# Side-chain replacements in a minibinder against a Rhizopus oryzae peptidase A2 domain-containing protein

The target is a peptidase A2 domain-containing protein from Rhizopus oryzae.

Target sequence: MRVSAPLKAPVSVNGIVFECTFDSGASVSVMNEELAQRLGLEYNGDQIHLIGFDSMQREPCNIAVNVPFRVAGHLRSEHVCIQRNRRANQKDYCILGMTWFRAYGVTVDLHNNIISFPASVRRDVNGELIVDPNGARVELQGYSTHEDVSSPMI

Starting minibinder sequence: SREAEWRRIFDRIWARLRRMTPEERARFLRRLGFQVPEEFFATKRKARALLRGLFGDDPEVLAGVERQ

Folding the sequences together gives this model.
Amino acid sequence: MRVSAPLKAPVSVNGIVFECTFDSGASVSVMNEELAQRLGLEYNGDQIHLIGFDSMQREPCNIAVNVPFRVAGHLRSEHVCIQRNRRANQKDYCILGMTWFRAYGVTVDLHNNIISFPASVRRDVNGELIVDPNGARVELQGYSTHEDVSSPMI
Amino acid sequence: SREAEWRRIFDRIWARLRRMTPEERARFLRRLGFQVPEEFFATKRKARALLRGLFGDDPEVLAGVERQ
């Protein structure tokens, strides 16, 4: 039996490259604290509370404002909620969530693992993205393999 | 096509990267302004995704990477 991993691709922030999950099912974008510290991110003092998977724990998360993600060579900044590492050896993670997808008109082709977004960013007076259906798009080839799931034995 | 050209350039870069040591790959990417974990070079698929993620889909940009 095979477990499908989420869609992933490399991104960079401040020249530091890491693997990012692209997940429109995540209500916000998140990153673990150790990665945020390695990236040199600053927090704006605001916090939000994320409800964990077990829904019995609510932890405050600091917000790193306007993190300068570079995706396929294009700057597509995002506010990121920073979650504390729960274990000393926790693997780094970063999820670009629905807020990022909506902000940049992102679509995915899950069959081919392609992440796509308009090449230019134009917004109306309300800050809403204006998408030209005939405009140029950036395509990024990602991956989603079961080998990225650390315990596929079950 | 533009995609075919990109892939041909990528194939040449990948052949070069495969012959490098981890330290040499790190130096190569560092000259381009990036700190890249070695795990991105473990498979051709990950290396291709890496170069797409860093440099996009323009063959001219990737040709510049090759000349480094």

All structures and binding effects described here are computed predictions, and none has been measured.

1. Leu50Ile with Arg52Asp, made in the starting binder, is predicted to be severely damaging. In helix 4, Ile50 keeps leucine's contact with target Pro10. Arg52 only grazes target Ala72 and Leu140, whereas Asp52 rests against Leu140 and hydrogen-bonds to the target's Gln141 backbone. However, binder Phe40 loses target Val17, and that hydrophobic contact may matter more than the new bond.

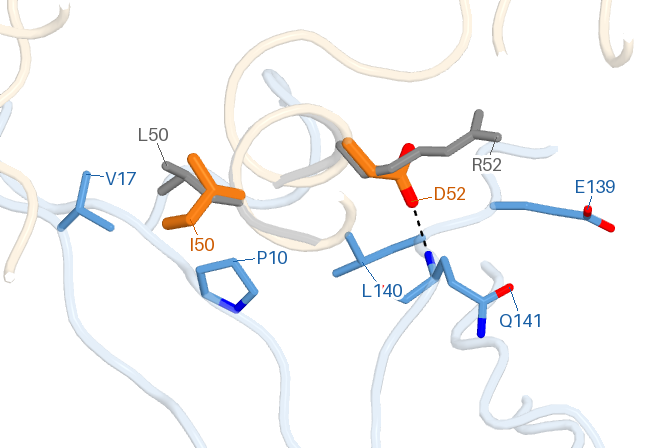
Leu50Ile and Arg52Asp near target Pro10, Val17, Leu140 and Gln141, with old side chains gray, new ones orange and target residues blue. Dashes in these pictures mark polar contacts in a single prediction; the text counts only contacts that most of the models share.

2. Leu29Phe with Arg45Glu is predicted to improve binding, and this mutant becomes the running best. Binder position 29, in helix 2, makes no lasting target contact with either side chain. In helix 4, Glu45 gives up arginine's contact with target Tyr143. The contacts do not explain the gain, and neither replacement can be credited alone.

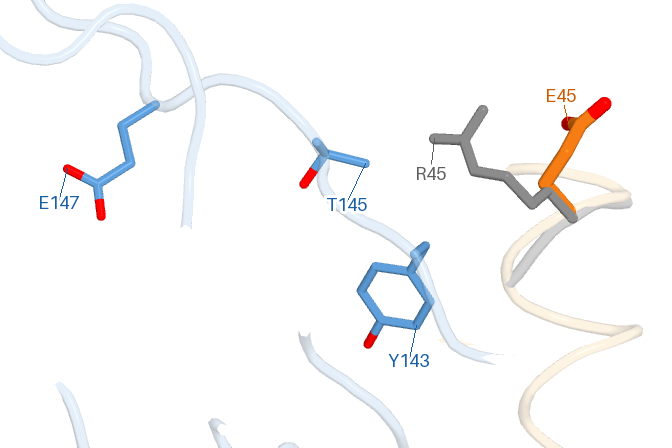
Arg45Glu with target Tyr143, Thr145 and Glu147.

3. Lys46Arg with Ala49Met is predicted to be tolerated, ranking about level with the running best. In binder helix 4, Lys46 lies against target Tyr143, while Arg46 only brushes it and target Glu19. The longer Met49 keeps alanine's contact with Tyr143 and exchanges target Pro10 for Gln141. With no net gain, neither replacement is kept.

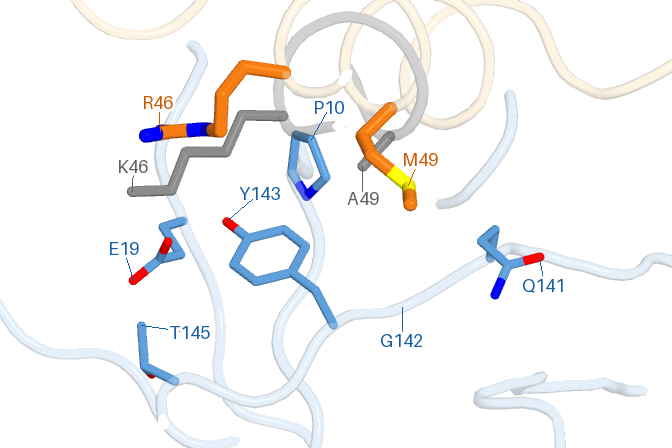
Lys46Arg and Ala49Met with target Pro10, Glu19, Gln141 and Tyr143.

4. With Phe34Ile and Phe40Met, predicted affinity decreases sharply. The binder's loop residue Phe34 covers target Ser12, Gly15 and Val17, but Ile34 merely skims the latter two. Phe40, in helix 3, spans target Pro10, Val17, Phe18 and Glu19, of which Met40 retains only Pro10. Binder Leu50 picks up Val17, yet this apparently cannot make up for losing the broad aromatic surfaces.

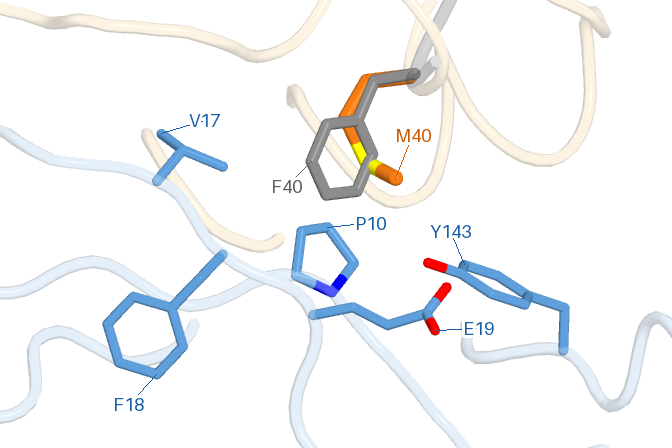
Phe40Met with target Pro10, Val17, Phe18 and Glu19.

5. The mutant combining Gln35Glu and Phe40Tyr ranks lower than the running best. The binder's loop keeps its backbone hydrogen bonds to target Gly15 and Val17, but Glu35 lacks glutamine's contact with target Ile16. Tyr40 holds target Pro10 and Val17, loses Phe18 and hydrogen-bonds to the Glu19 backbone. Binder Leu50 also leaves Pro10. A charge beside hydrophobic Ile16 may be unfavorable, though the pair cannot establish this.

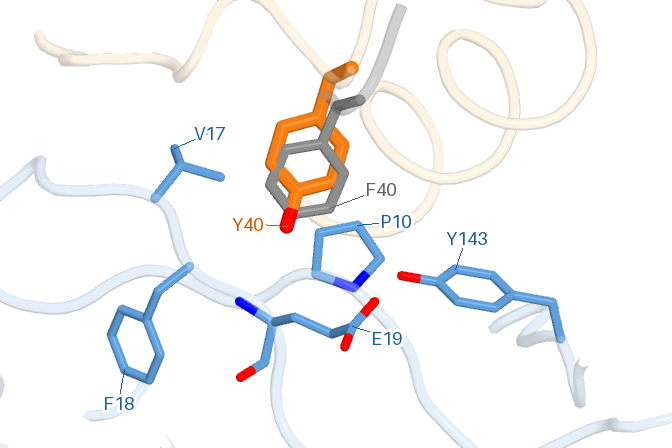
Phe40Tyr with target Pro10, Val17, Phe18 and Glu19.

6. Phe34Leu with Phe40Val is predicted to be very harmful. The binder can no longer be placed reliably on the target, so its new contacts are unknown. As in mutant 4, both rings bordering target Val17 are removed. Smaller aliphatic side chains probably cover this surface poorly, even though they are hydrophobic.

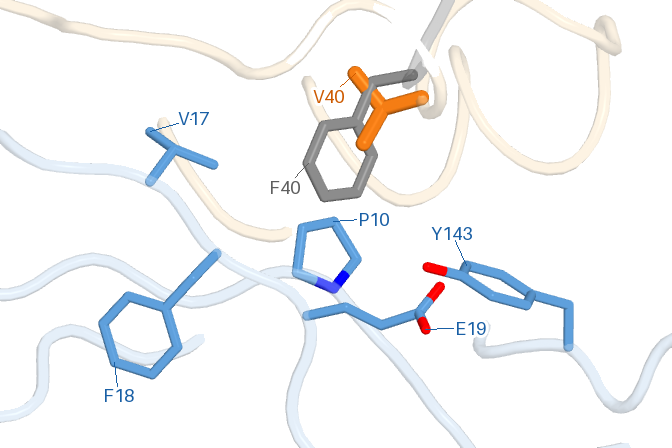
Phe40Val with target Pro10, Val17, Phe18 and Glu19.

7. Gly33Tyr with Ala49Ser is predicted to be harmless but brings no gain, and is not carried forward. Binder loop position 33 only grazes target Gly15, even with a ring added. Ser49 keeps target Tyr143 and trades alanine's contact with target Pro10 for a hydrogen bond to the target's Gln141 backbone. Position 49 thus seems to accept polar as well as nonpolar side chains.

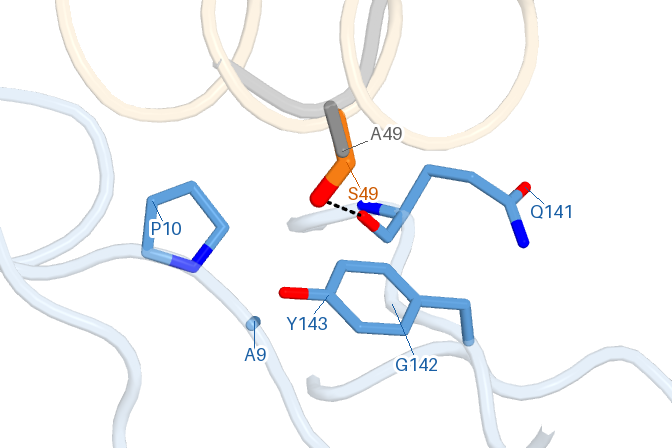
Ala49Ser with target Pro10, Gln141 and Tyr143.

8. Gly53Met with Asp57Gln is predicted to impair binding. Gly53, in binder helix 4, makes a backbone hydrogen bond to target Ala72. Met53 keeps it, adds another to target Gly73, and reaches target Pro10, Val11, Val17 and Leu140. Loop position 57 stays in faint contact with target Glu139. Despite these additions, binder Leu54 loses Val17, suggesting that methionine displaces a better-fitting neighbor.

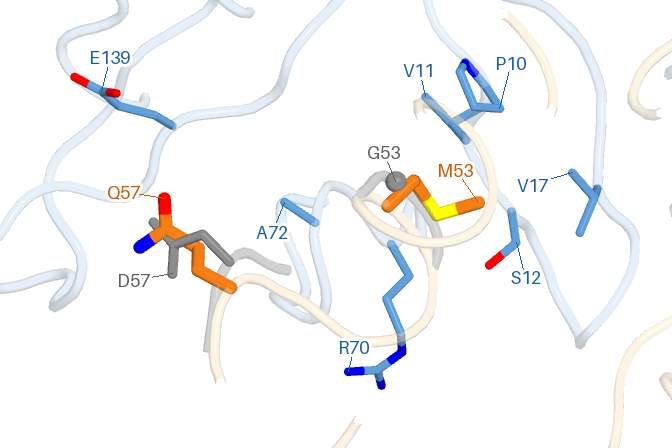
Gly53Met and Asp57Gln with target Pro10, Val11, Val17, Ala72 and Glu139.

9. Arg18Gln leaves predicted affinity essentially unchanged and is not kept. This position in binder helix 1 has no persistent contact with the target before or after, which probably explains why its charge matters little.

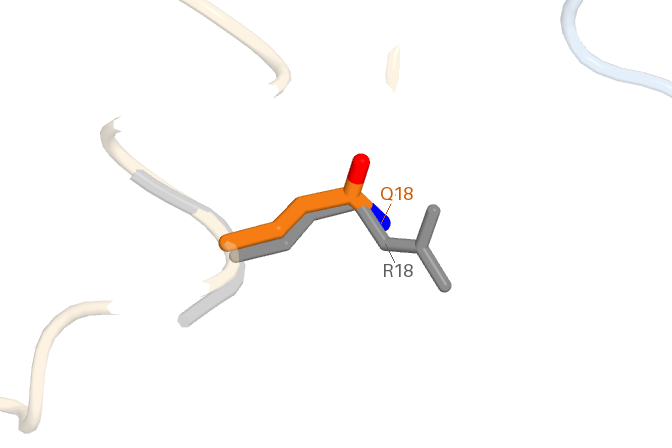
Arg18Gln, with no target residue near enough to be drawn.

10. The mutant carrying Ala49Gly and Leu50His ranks far lower. In the running best, both binder residues touch target Pro10, and Ala49 also meets target Tyr143. The mutant has no dependable modelled placement. Glycine may loosen helix 4, and polar histidine may suit the nonpolar proline ring poorly, but their effects cannot be separated.

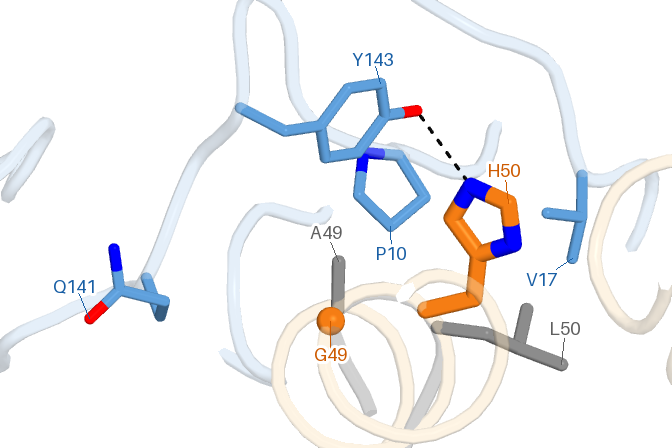
Ala49Gly and Leu50His with target Pro10, Val17, Gln141 and Tyr143.

11. Leu54Lys alone is predicted to be severely damaging. Leu54, in binder helix 4, sits against target Val17, and with lysine the arrangement of the complex becomes uncertain. The likely cause is a charged group, costly to strip of water, replacing a leucine that suits this hydrophobic patch.

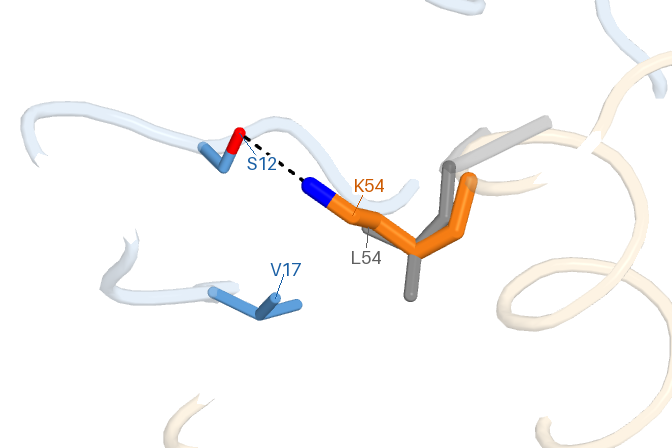
Leu54Lys with target Ser12 and Val17.

12. Ala49Arg is predicted to be advantageous and joins the running best. Arg49 keeps target Tyr143 but not Pro10. Elsewhere, binder Leu54 gains a backbone hydrogen bond to target Gly73, while binder Phe40, Lys46 and Leu50 lose their hold on target Glu19, Tyr143 and Pro10, respectively. The gain belongs to this single replacement. Arginine's flat guanidinium group may suit the tyrosine ring, or helix 4 may settle into a better position.

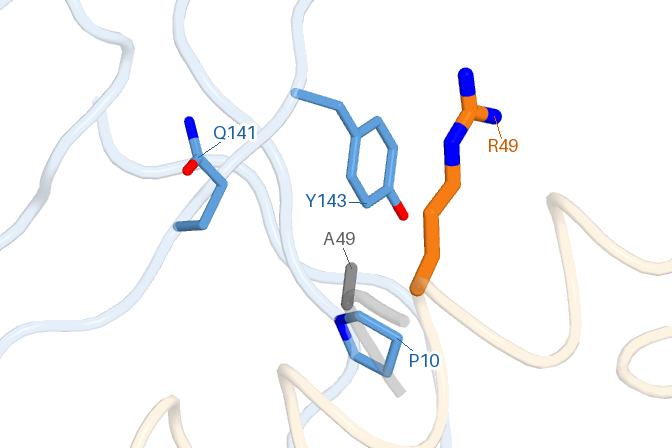
Ala49Arg with target Pro10, Gln141 and Tyr143.

13. Predicted affinity decreases steeply with Phe40Ile and Arg49Gln, and no trustworthy complex emerges. The binder loses both the ring lying across target Pro10, Val17 and Phe18 and the arginine on target Tyr143. Since position 49 has accepted several side chains, loss of the ring is the likelier cause, though it is not isolated.

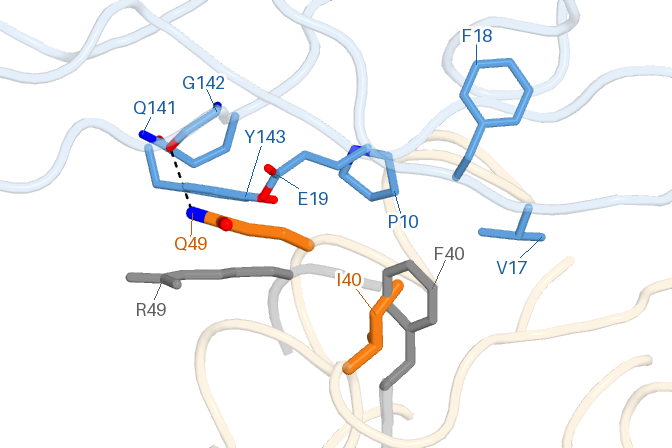
Phe40Ile and Arg49Gln with target Pro10, Val17, Phe18 and Tyr143.

14. Phe34Ile with Leu54Ala is predicted to impair binding greatly. Ile34 touches target Gly15 and Val17 but misses Ser12, which phenylalanine reaches. Ala54 loses both leucine's contact with Val17 and the backbone bond to target Gly73, leaving only glancing contact with target Ala72 and Gly73. Binder Gln35 also slips off target Ile16. Shrinking both side chains probably leaves the Val17 patch underfilled.

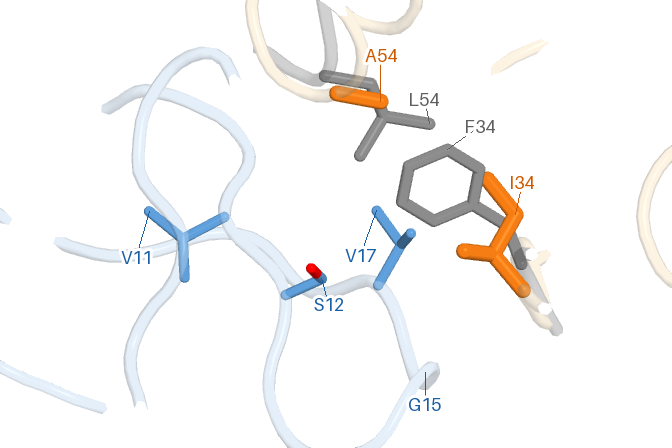
Phe34Ile and Leu54Ala with target Val11, Ser12, Gly15 and Val17.

15. Asp57Ser is predicted to be tolerated, without benefit, so aspartate stays. In the running best, this binder loop residue now lies against target Leu140 and hydrogen-bonds to the target's Gln141 backbone. Ser57 only brushes these residues and target Glu139, so aspartate's interactions appear dispensable.

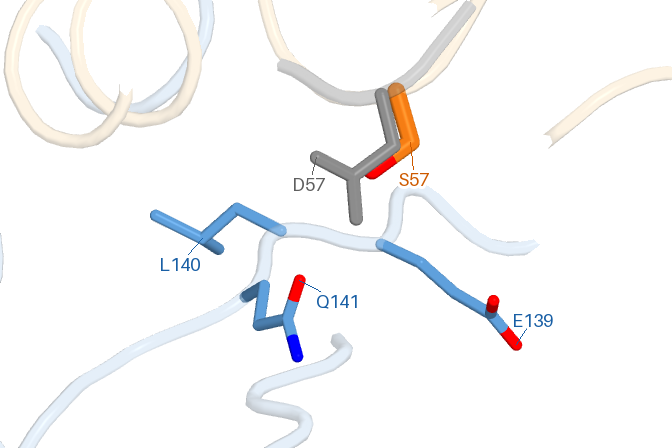
Asp57Ser with target Glu139, Leu140 and Gln141.

16. Phe55Ile with Asp57Glu ranks lower than the running best. Binder position 55, in helix 4, has only marginal contact with target Ala72 either way. Glu57 keeps the bond to the target's Gln141 backbone but loses target Leu140. Serine also gives up that close contact without a predicted cost, so the contacts do not readily explain the decline.

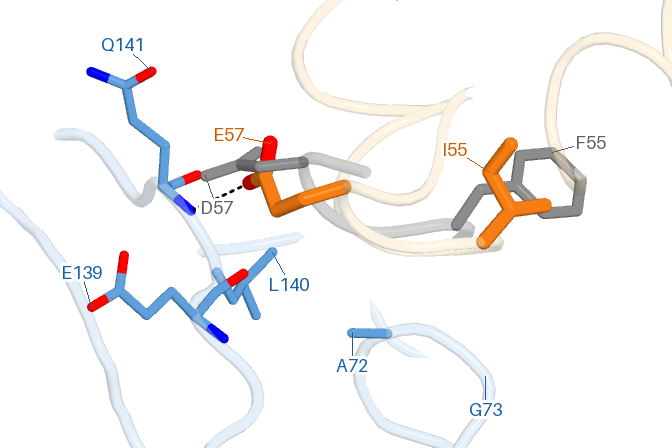
Phe55Ile and Asp57Glu with target Ala72, Leu140 and Gln141.

17. Leu50Tyr is predicted to be strongly harmful. Leu50 now only grazes target Pro10 and Val17, whereas Tyr50 presses against Pro10 and hydrogen-bonds to target Glu19. Binder Arg48 also gains a salt bridge to target Glu139. However, binder Phe40 loses Pro10 and binder Arg49 loses target Tyr143. The bulky ring seems to disturb its neighbors by more than the new polar contacts repay.

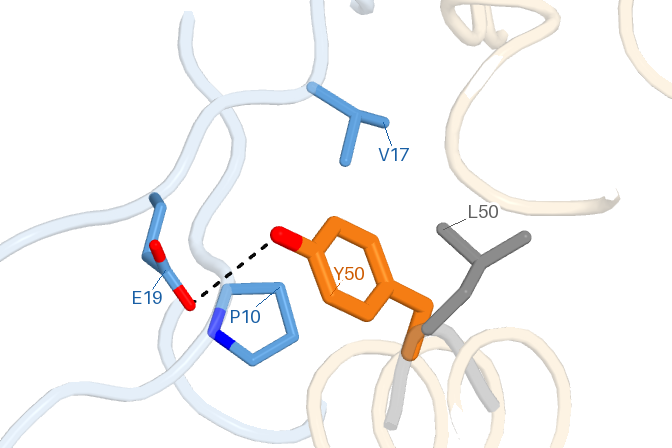
Leu50Tyr with target Pro10, Val17 and Glu19.

18. With Phe40Tyr and Lys46Leu, predicted affinity increases, and both enter the running best. Tyr40 retains target Pro10 but not phenylalanine's contacts with target Val17 and Phe18. Binder position 46 has no stable target contact before or after. The contacts do not account for the gain. Phe40Tyr also appears in the lower-ranking mutant 5, so its effect may depend on the accompanying replacements.

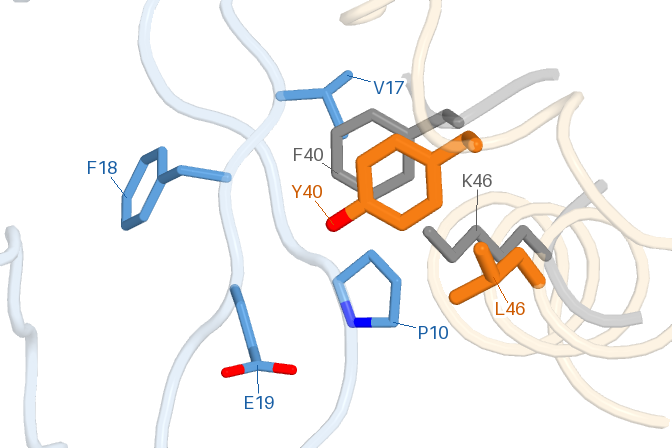
Phe40Tyr and Lys46Leu with target Pro10, Val17, Phe18 and Glu19.

19. Gly53Leu with Phe55Leu is predicted to be highly damaging, leaving no reliable model of the complex. Beforehand, binder Gly53 bonds to the backbone of target Ala72, which binder Phe55 touches lightly. As with Met53, added bulk may crowd this close approach, although loss of the ring at position 55 could also contribute.

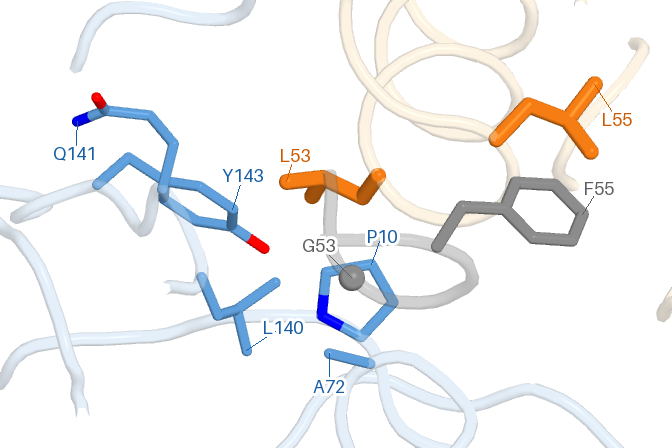
Gly53Leu and Phe55Leu with target Pro10, Ala72, Leu140 and Gln141.

The best design overall is mutant 18, which carries Leu29Phe, Phe40Tyr, Arg45Glu, Lys46Leu and Ala49Arg. It ranks far higher than the starting binder, and its interface is predicted with confidence.

Final sequence: SREAEWRRIFDRIWARLRRMTPEERARFFRRLGFQVPEEYFATKELARRLLRGLFGDDPEVLAGVERQ

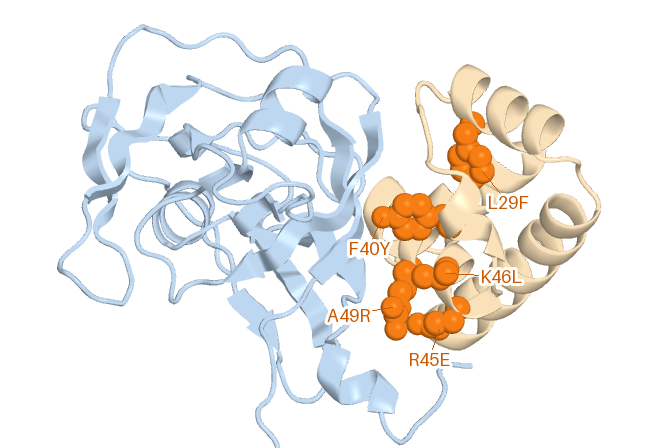
The final complex, with the target pale blue, the binder pale orange and side chains that differ from the start shown as orange spheres.

The predictions favor a binder that surrounds target Val17 with hydrophobic side chains, supplied here by Phe34, Val36, Pro37 and Leu54. Binder Gln35 pairs its backbone with target Gly15 and Val17 and lies against target Ile16. An aromatic ring at binder position 40 covers target Pro10, and Arg49 suits target Tyr143. Gly53 and Leu54 bring helix 4 into backbone hydrogen bonds with target Ala72 and Gly73. Binder Arg52 and Asp57 meet the target strand around Gln141, although serine serves about as well at 57.

The predictions disfavor lysine at binder position 54 and tyrosine at 50, each tested alone. Evidence from paired replacements also argues against removing the rings at 34, 40 and 55, shrinking Leu54, placing isoleucine or histidine at 50, or enlarging Gly53. On this target, preserving the fit around Val17 and Pro10 appears more valuable than adding hydrogen bonds or salt bridges at its expense.